# Mutating a minibinder against an Xre/MbcA/ParS-like antitoxin

The target is a gammaproteobacterial protein containing an antitoxin Xre/MbcA/ParS-like toxin-binding domain: MTELNDINNQPAPNPSPQERDALTQMVMALFDHWGLDEEVRFSLLGLPDATPEQLLQYRAGHPLQAGEPLSRASLLLSIHKNVRLLYPDNSDLAYTWMSKKNKAFDNRTPIDWAAEKGLGGLIYVREYLVDVVEARFRGAPFKRN

The starting minibinder has 66 residues: MTAKEIVKKAAAAQLLLYASDPYGGPYSGRSKRQVKFDKAFYKRLLKKADDSDDDEEISSVKDLFI

Predicted complex (target, then binder):
């Protein structure tokens, strides 16, 4: 919200349509790797009223709008980046992490957790992965590469 | 868009989103330390894609992004 009460904030950058399109294509490719059906994709992106026609448009280059859907796409890509840090030499293992039941998520998959709990669920998954990565590498992985 | 253009534009989008929110989005709980390292990651990715003359190398960079 860009209301007057945010007087200390600079104008928020809004990625260009081409930049949003690229991010959208990347998250849709990620969803393909995760094997997600349309309903789950829209749940993760916070688009409960989206239609199959809209999914085809996002695959063809229609960009997600700035706001929560784009922020969720950004979070999903960040989640996968952290999973890749845990499995840097095995992309198949990295792509299956979100689909495995996990005790940290009440023995549910992280996908089901995030799809049910919305943006807060995505943030929880992301923060869990950050903690795991930092514990394994004690903060060192970002310095080396 | 080519694979190189996709990677460059997506990395640029991530950097812009981080610039407006040090926690990585309207509801992100990411620490300031993680935001700093995420920004460094995307800056490095953007430079690698920009410097590459090889579509095969660009595909490898794309794989790191997703």
């Amino acid at each position: 919200m860009t209301e007057l009460n945010d007087i200390n904030n600079q104008p928020a950058p809004n990625p260009s349509p081409q930049e949003r399109d690229a991010l959208t294509q990347m998250v849709m490719a990620l969803f393909d790797h995760w094997g997600l059906d349309e309903e789950v994709r829209f749940s993760l992106l916070g688009l409960p009223d989206a239609t199959p026609e809209q999914l085809l448009q996002y695959r063809a280059g229609h960009p997600l709008q700035a706001g929560e859907p784009l922020s969720r796409a950004s979070l999903l890509l960040s989640i996968h980046k952290n999973v890749r840090l845990l499995y840097p030499d095995n992309s198949d293992l990295a792509y299956t992490w979100m689909s495995k039941k996990n005790k940290a998520f009440d023995n549910r998959t992280p996908i089901d957790w995030a799809a049910e709990k919305g943006l807060g669920g995505l943030i929880y998954v992301r923060e869990y992965l950050v903690d795991v990565v930092e514990a394994r590498f004690r903060g060192a992985p970002f310095k080396r590469n | 868009m080519t694979a190189k253009e996709i990677v460059k534009k997506a990395a640029a989008a991530q950097l812009l989103l981080y610039a407006s929110d040090p926690y990585g989005g309207p509801y992100s709980g990411r620490s300031k330390r993680q935001v700093k390292f995420d920004k460094a990651f995307y800056k490095r990715l953007l430079k690698k894609a920009d410097d590459s003359d090889d579509d095969e190398e660009i595909s490898s960079v794309k794989d790191l992004f997703i």

The site is mostly helical. Binder helix 1 lies along target Pro13 to Met26 and reaches Leu70 and Ser74. Helix 2 faces target Lys81 and the charged stretch from Arg126 to Glu134, while the binder's C-terminal end sits against target Met26 and Leu77. All structures and binding effects here are computed estimates that await experimental confirmation.

## A12I, L16K and S31A

The modeled complex suggests that A12I, L16K and S31A together tighten binding. On helix 1, Lys16 keeps the leucine's contacts with target Pro13 and Pro15 and adds a salt bridge to Glu19, plausibly the main gain. Ile12 meets that glutamate as alanine did, and Ala31 stays peripheral. This becomes the working design.

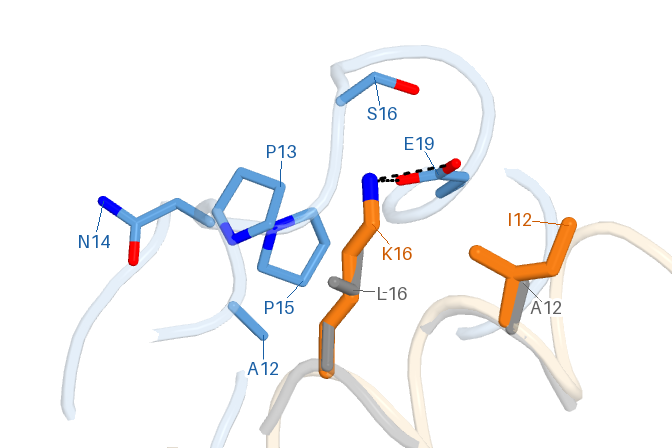
L16K and A12I near target Pro13, Pro15 and Glu19, with old side chains gray, new ones orange and target residues blue. In every panel, a dashed line is a polar contact in that particular model; the description keeps to bonds found in a majority of the models.

## Y18W, P26D and R30Q

The Y18W, P26D, R30Q variant is predicted to preserve affinity. Trp18 gives up a hydrogen bond to target Ser78, Gln30 trades a salt bridge with target Asp131 for packing against Ile123 and Glu127, and loop residue 26 stays free. New contacts, including a salt bridge from binder Arg33 to target Glu127, may compensate. The working design stands.

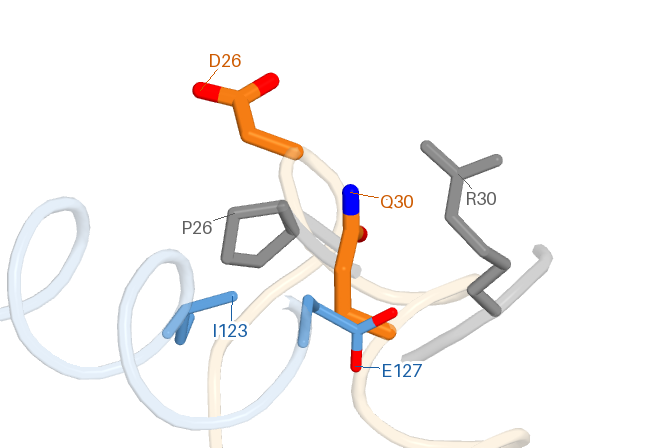
R30Q and P26D near target Ile123 and Glu127, with the old binder superposed on the new pose.

## M1Y and A31E

Once M1Y and A31E are made, the binder is expected to grip about as tightly as before. Tyr1 meets target Gln18 instead of Asp21 and Ala22, and Glu31 on helix 2 approaches the like charge of target Glu127 without evident net cost. Neither is kept.

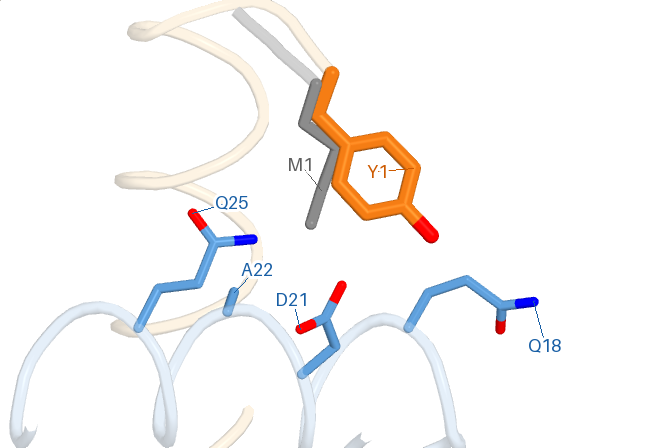
M1Y near target Gln18, Asp21 and Ala22.

## L17D and Y27F

Should L17D and Y27F be adopted, the prediction is a far weaker hold. Leu17 on helix 1 nestles against target Pro15 and Leu70; aspartate instead hydrogen-bonds to Ser71, probably poor compensation for putting charge in a hydrophobic patch. Loop residue 27 had little contact to lose. Both are dropped.

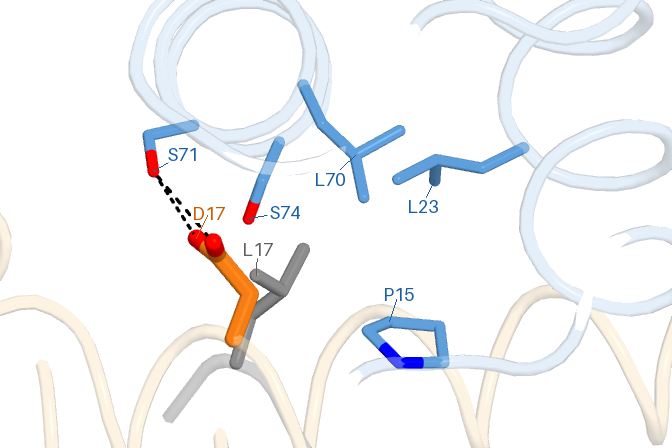
L17D near target Pro15, Leu70 and Ser71.

## A10P, Y27N and D63Y

Modeling suggests that A10P, Y27N and D63Y loosen binding greatly. No reliable pose emerges, so new contacts cannot be read. Proline may distort helix 1 where Ala10 lay against target Ala22 and Leu23, though Asp63, which made a backbone hydrogen bond with target Arg84, also changes. None is retained.

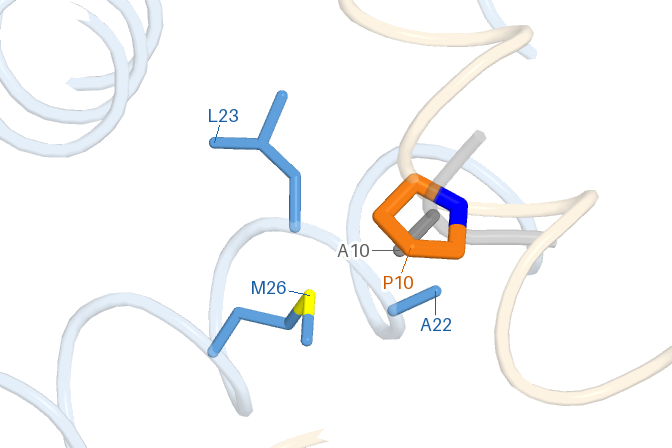
A10P near target Ala22, Leu23 and Met26.

## A13I and Y18F

The A13I, Y18F variant is computed to lower affinity and is set aside. Ile13 adds target Arg20 and Leu70 to alanine's contacts, but neighboring binder Ile12 and Lys16 lose packing, as though the extra bulk props helix 1 away. Phe18 still touches target Ser78 but lacks the hydroxyl that bonded to it.

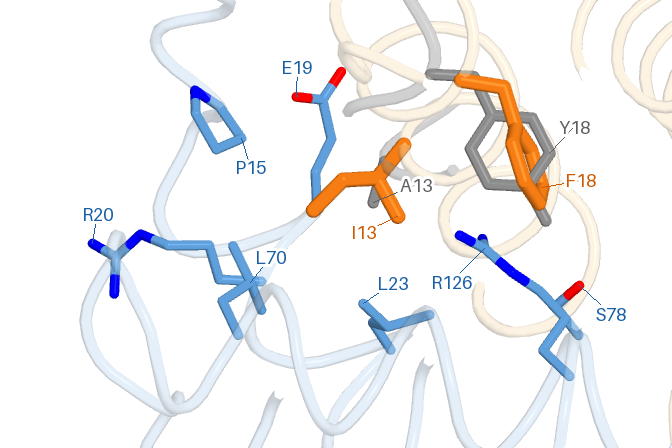
A13I and Y18F near target Glu19, Arg20, Leu70 and Ser78.

## M1I, Q14W and K62M

With M1I, Q14W and K62M in place, the predicted grip is far looser. Gln14 on helix 1 touches target Leu23 and hydrogen-bonds to both backbone and side chain of Ser74. Tryptophan loses the Leu23 contact and the backbone bond, a likely cost. Ile1 and Met62 find no stable partner. All three are discarded.

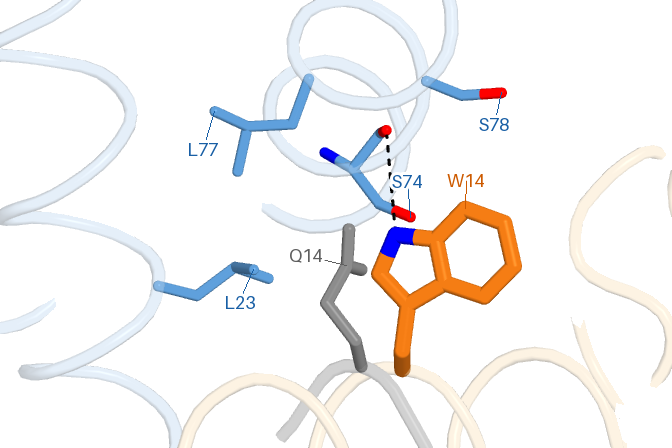
Q14W near target Leu23 and Ser74.

## L17M and Y42M

Adopting L17M and Y42M is expected to weaken the hold, so neither is kept. Met17 reaches beyond leucine's contacts to target Ser71 and Ser74, but the pose shifts and binder Ala10 and Gln14 leave target Leu23. The longer chain may fit poorly. Met42 loses a marginal contact with target Lys81.

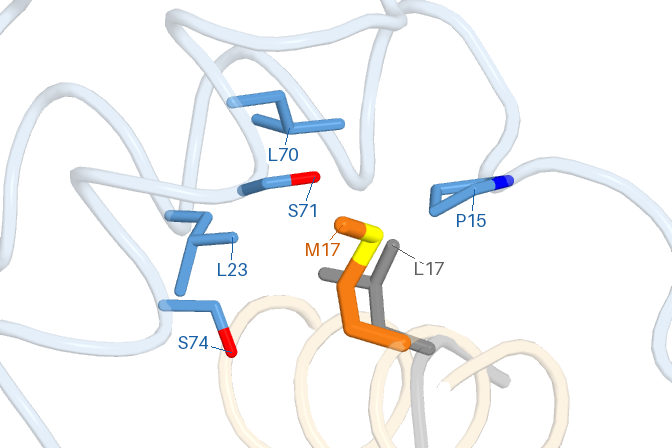
L17M near target Pro15, Leu70, Ser71 and Ser74.

## P22D and P26N

The model suggests that P22D and P26N tighten binding. Neither loop proline held the target steadily; nor does Asp22, and Asn26 only grazes target Arg126. The benefit may be indirect, through a freer loop, since binder Tyr23 now settles against target Ser74. Both join the working design.

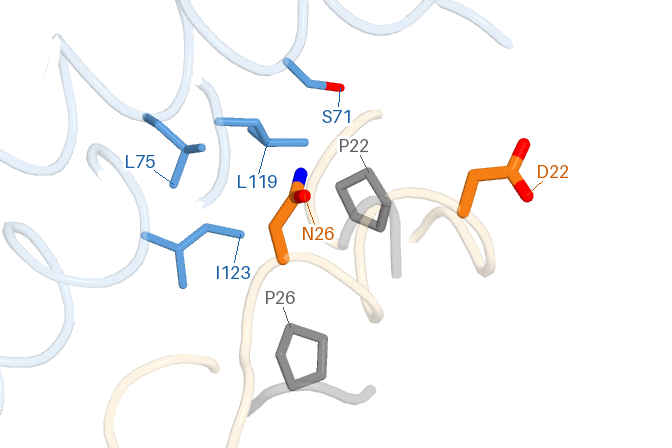
P26N and P22D near target Ser71, Leu75 and Ile123, with the old binder superposed on the new pose.

## K9L and Q34V

The K9L, Q34V variant is predicted to reduce affinity. Leu9 keeps lysine's packing but cannot hydrogen-bond to target Gln18, and binder Met1 and Ala10 lose contacts. That may outweigh Val34 on helix 2 adding target Arg126 and Glu127 to its Val130 contact. Both are left behind.

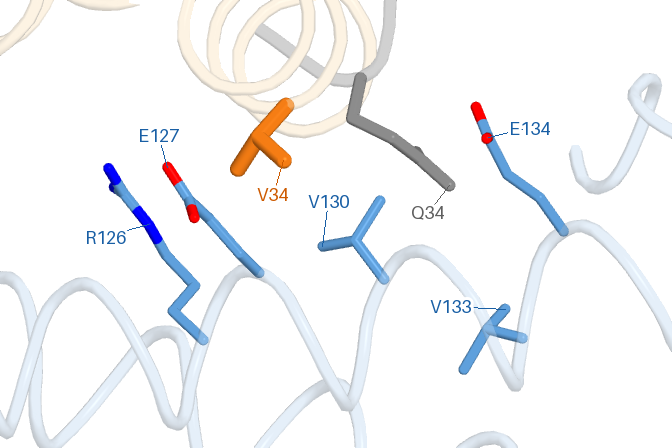
Q34V near target Arg126, Glu127 and Val130.

## L17N and S28Q

Once L17N and S28Q are made, the binder is expected to grip more loosely. Asn17 only brushes target Pro15 and Leu70, suggesting that even an uncharged polar group replaces leucine poorly. Gln28 loses a faint loop contact with target Glu127. The working design is unchanged.

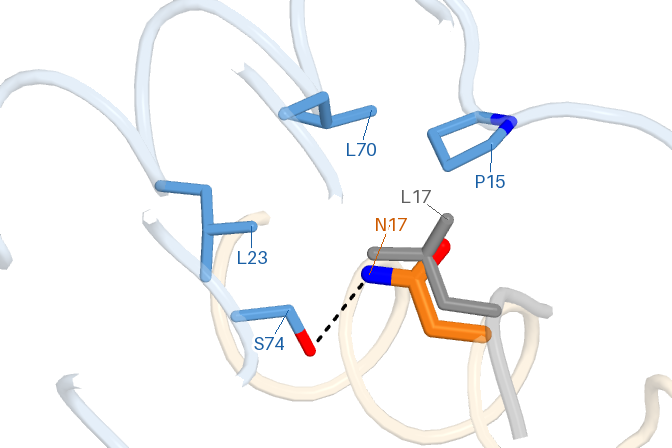
L17N near target Pro15, Leu23 and Leu70.

## A19K and F65Y

Should A19K and F65Y be adopted, the computed hold is weaker. Lys19 gains a hydrogen bond to the backbone of target Ile7, and Tyr65 on helix 3 touches target Leu77 as well as Met26, while binder Met1 and Lys62 lose contacts. The cause is unclear, though a hydroxyl among hydrophobic residues could be costly. Neither goes forward.

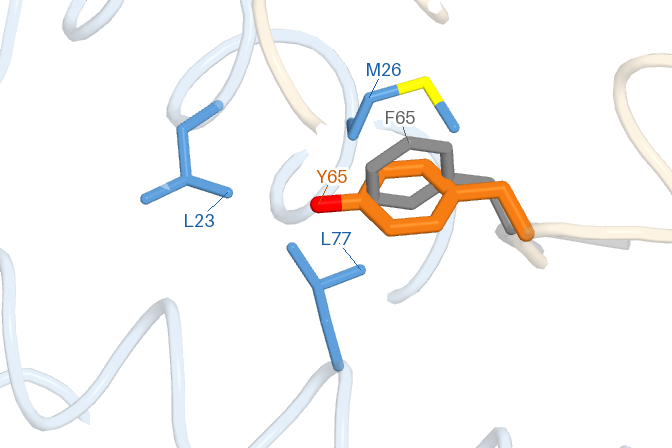
F65Y near target Leu23, Met26 and Leu77.

## I6S, N26V and R33K

The modeled complex suggests that I6S, N26V and R33K leave binding about the same. Ser6 retains little of isoleucine's packing against target Ala22, and Lys33 loses the salt bridge to target Glu134. A backbone hydrogen bond between Val26 and target Arg126 may offset this. The working design stays.

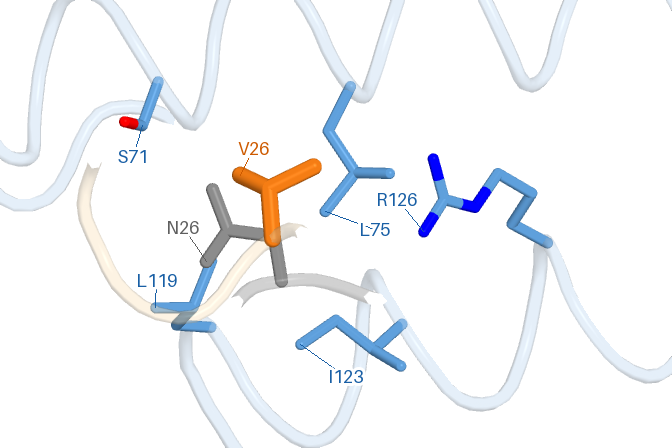
N26V near target Ile123 and Arg126.

## K16W and K62W

The K16W, K62W variant is predicted to lower affinity sharply and is dropped. Trp16 still covers target Pro13 and Pro15 but forfeits the Glu19 salt bridge, again pointing to a role for positive charge here. Trp62 meets target Met26 as lysine did, though its bulk may share the blame.

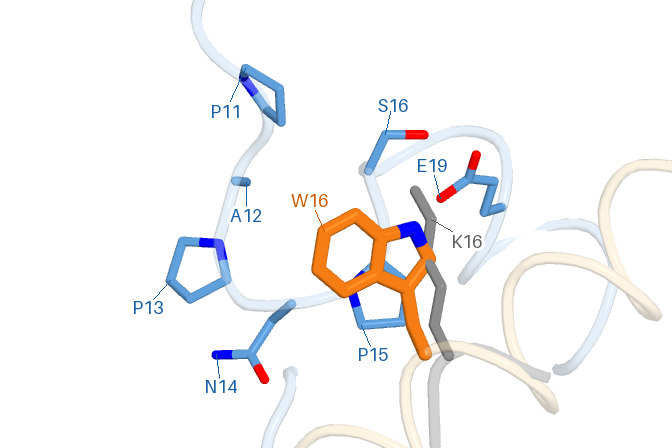
K16W near target Pro13, Pro15 and Glu19.

## Q14L and N26P

With Q14L and N26P made, the modeled grip is looser. Leu14 keeps glutamine's packing but neither hydrogen bond to target Ser74. Proline returns to the loop, and binder Tyr23 also lets go of that serine. Either mutation could be responsible, and neither is kept.

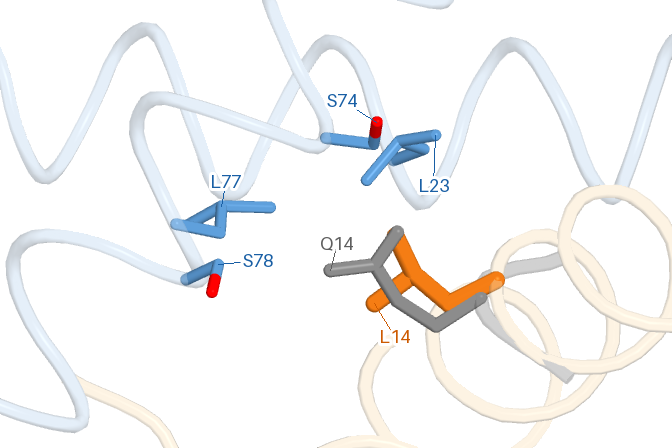
Q14L near target Leu23 and Ser74.

## Q34A and L64E

Should Q34A and L64E be adopted, the target is predicted to be held more tightly. Ala34 touches target Arg126 as well as Val130, perhaps letting helix 2 sit closer. Where Leu64 had no partner, Glu64 just reaches the oppositely charged target Arg84. Binder Arg30 and Ile66 gain packing against target Glu127 and His33, respectively. Both mutations are kept.

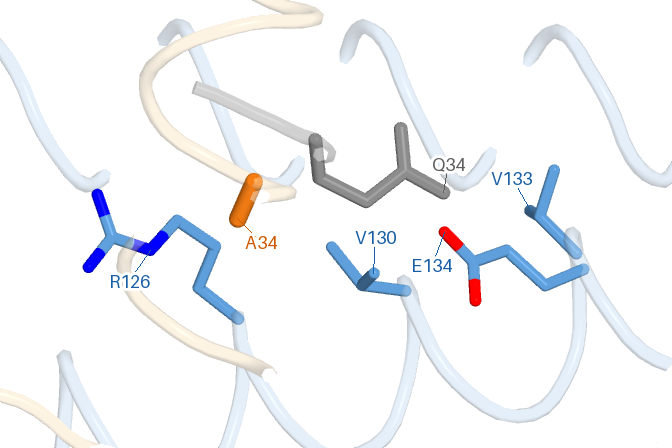
Q34A near target Arg126 and Val130.

## The resulting design

The best design carries A12I, L16K, P22D, P26N, S31A, Q34A and L64E. Its interface is confidently modeled, and it is predicted to bind far better than the start.

Final sequence: MTAKEIVKKAAIAQLKLYASDDYGGNYSGRAKRAVKFDKAFYKRLLKKADDSDDDEEISSVKDEFI

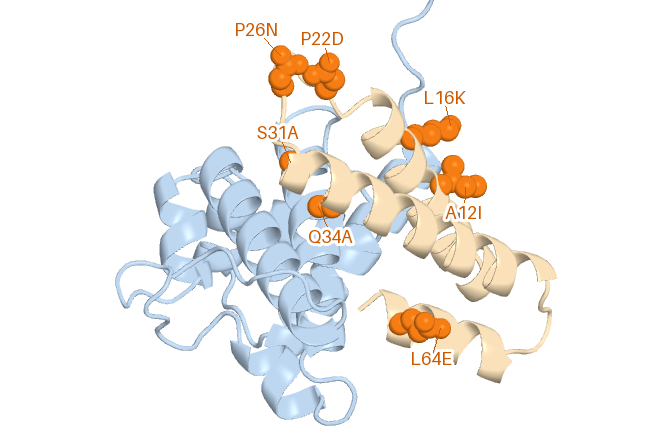
The final complex, with the target pale blue, the binder pale orange and side chains that differ from the start as orange spheres.

## What this target wants

Because mutations came in groups, preferences at single positions are inferences. On binder helix 1, the predictions favor small residues at 10 and 13 against target Leu23, glutamine at 14 bonding to target Ser74, lysine at 16 pairing with target Glu19, and leucine at 17 against target Pro15 and Leu70.

On helix 2 they favor alanine at 34 amid complementary charges: binder Arg30, Arg33 and Asp38 pair with target Asp131, Glu134 and Lys81, respectively, although variants lacking either arginine hold level. At the C-terminus, hydrophobic Phe65 and Ile66 cover target Met26, and the Ile66 backbone bonds to target His80 and Tyr95.

In the binder, the predictions disfavor proline at 10 or paired at 22 and 26, added bulk at 13, 14 or 16, and polar or longer side chains at 17. Extra contacts at one position seem to help little when its neighbors lose theirs.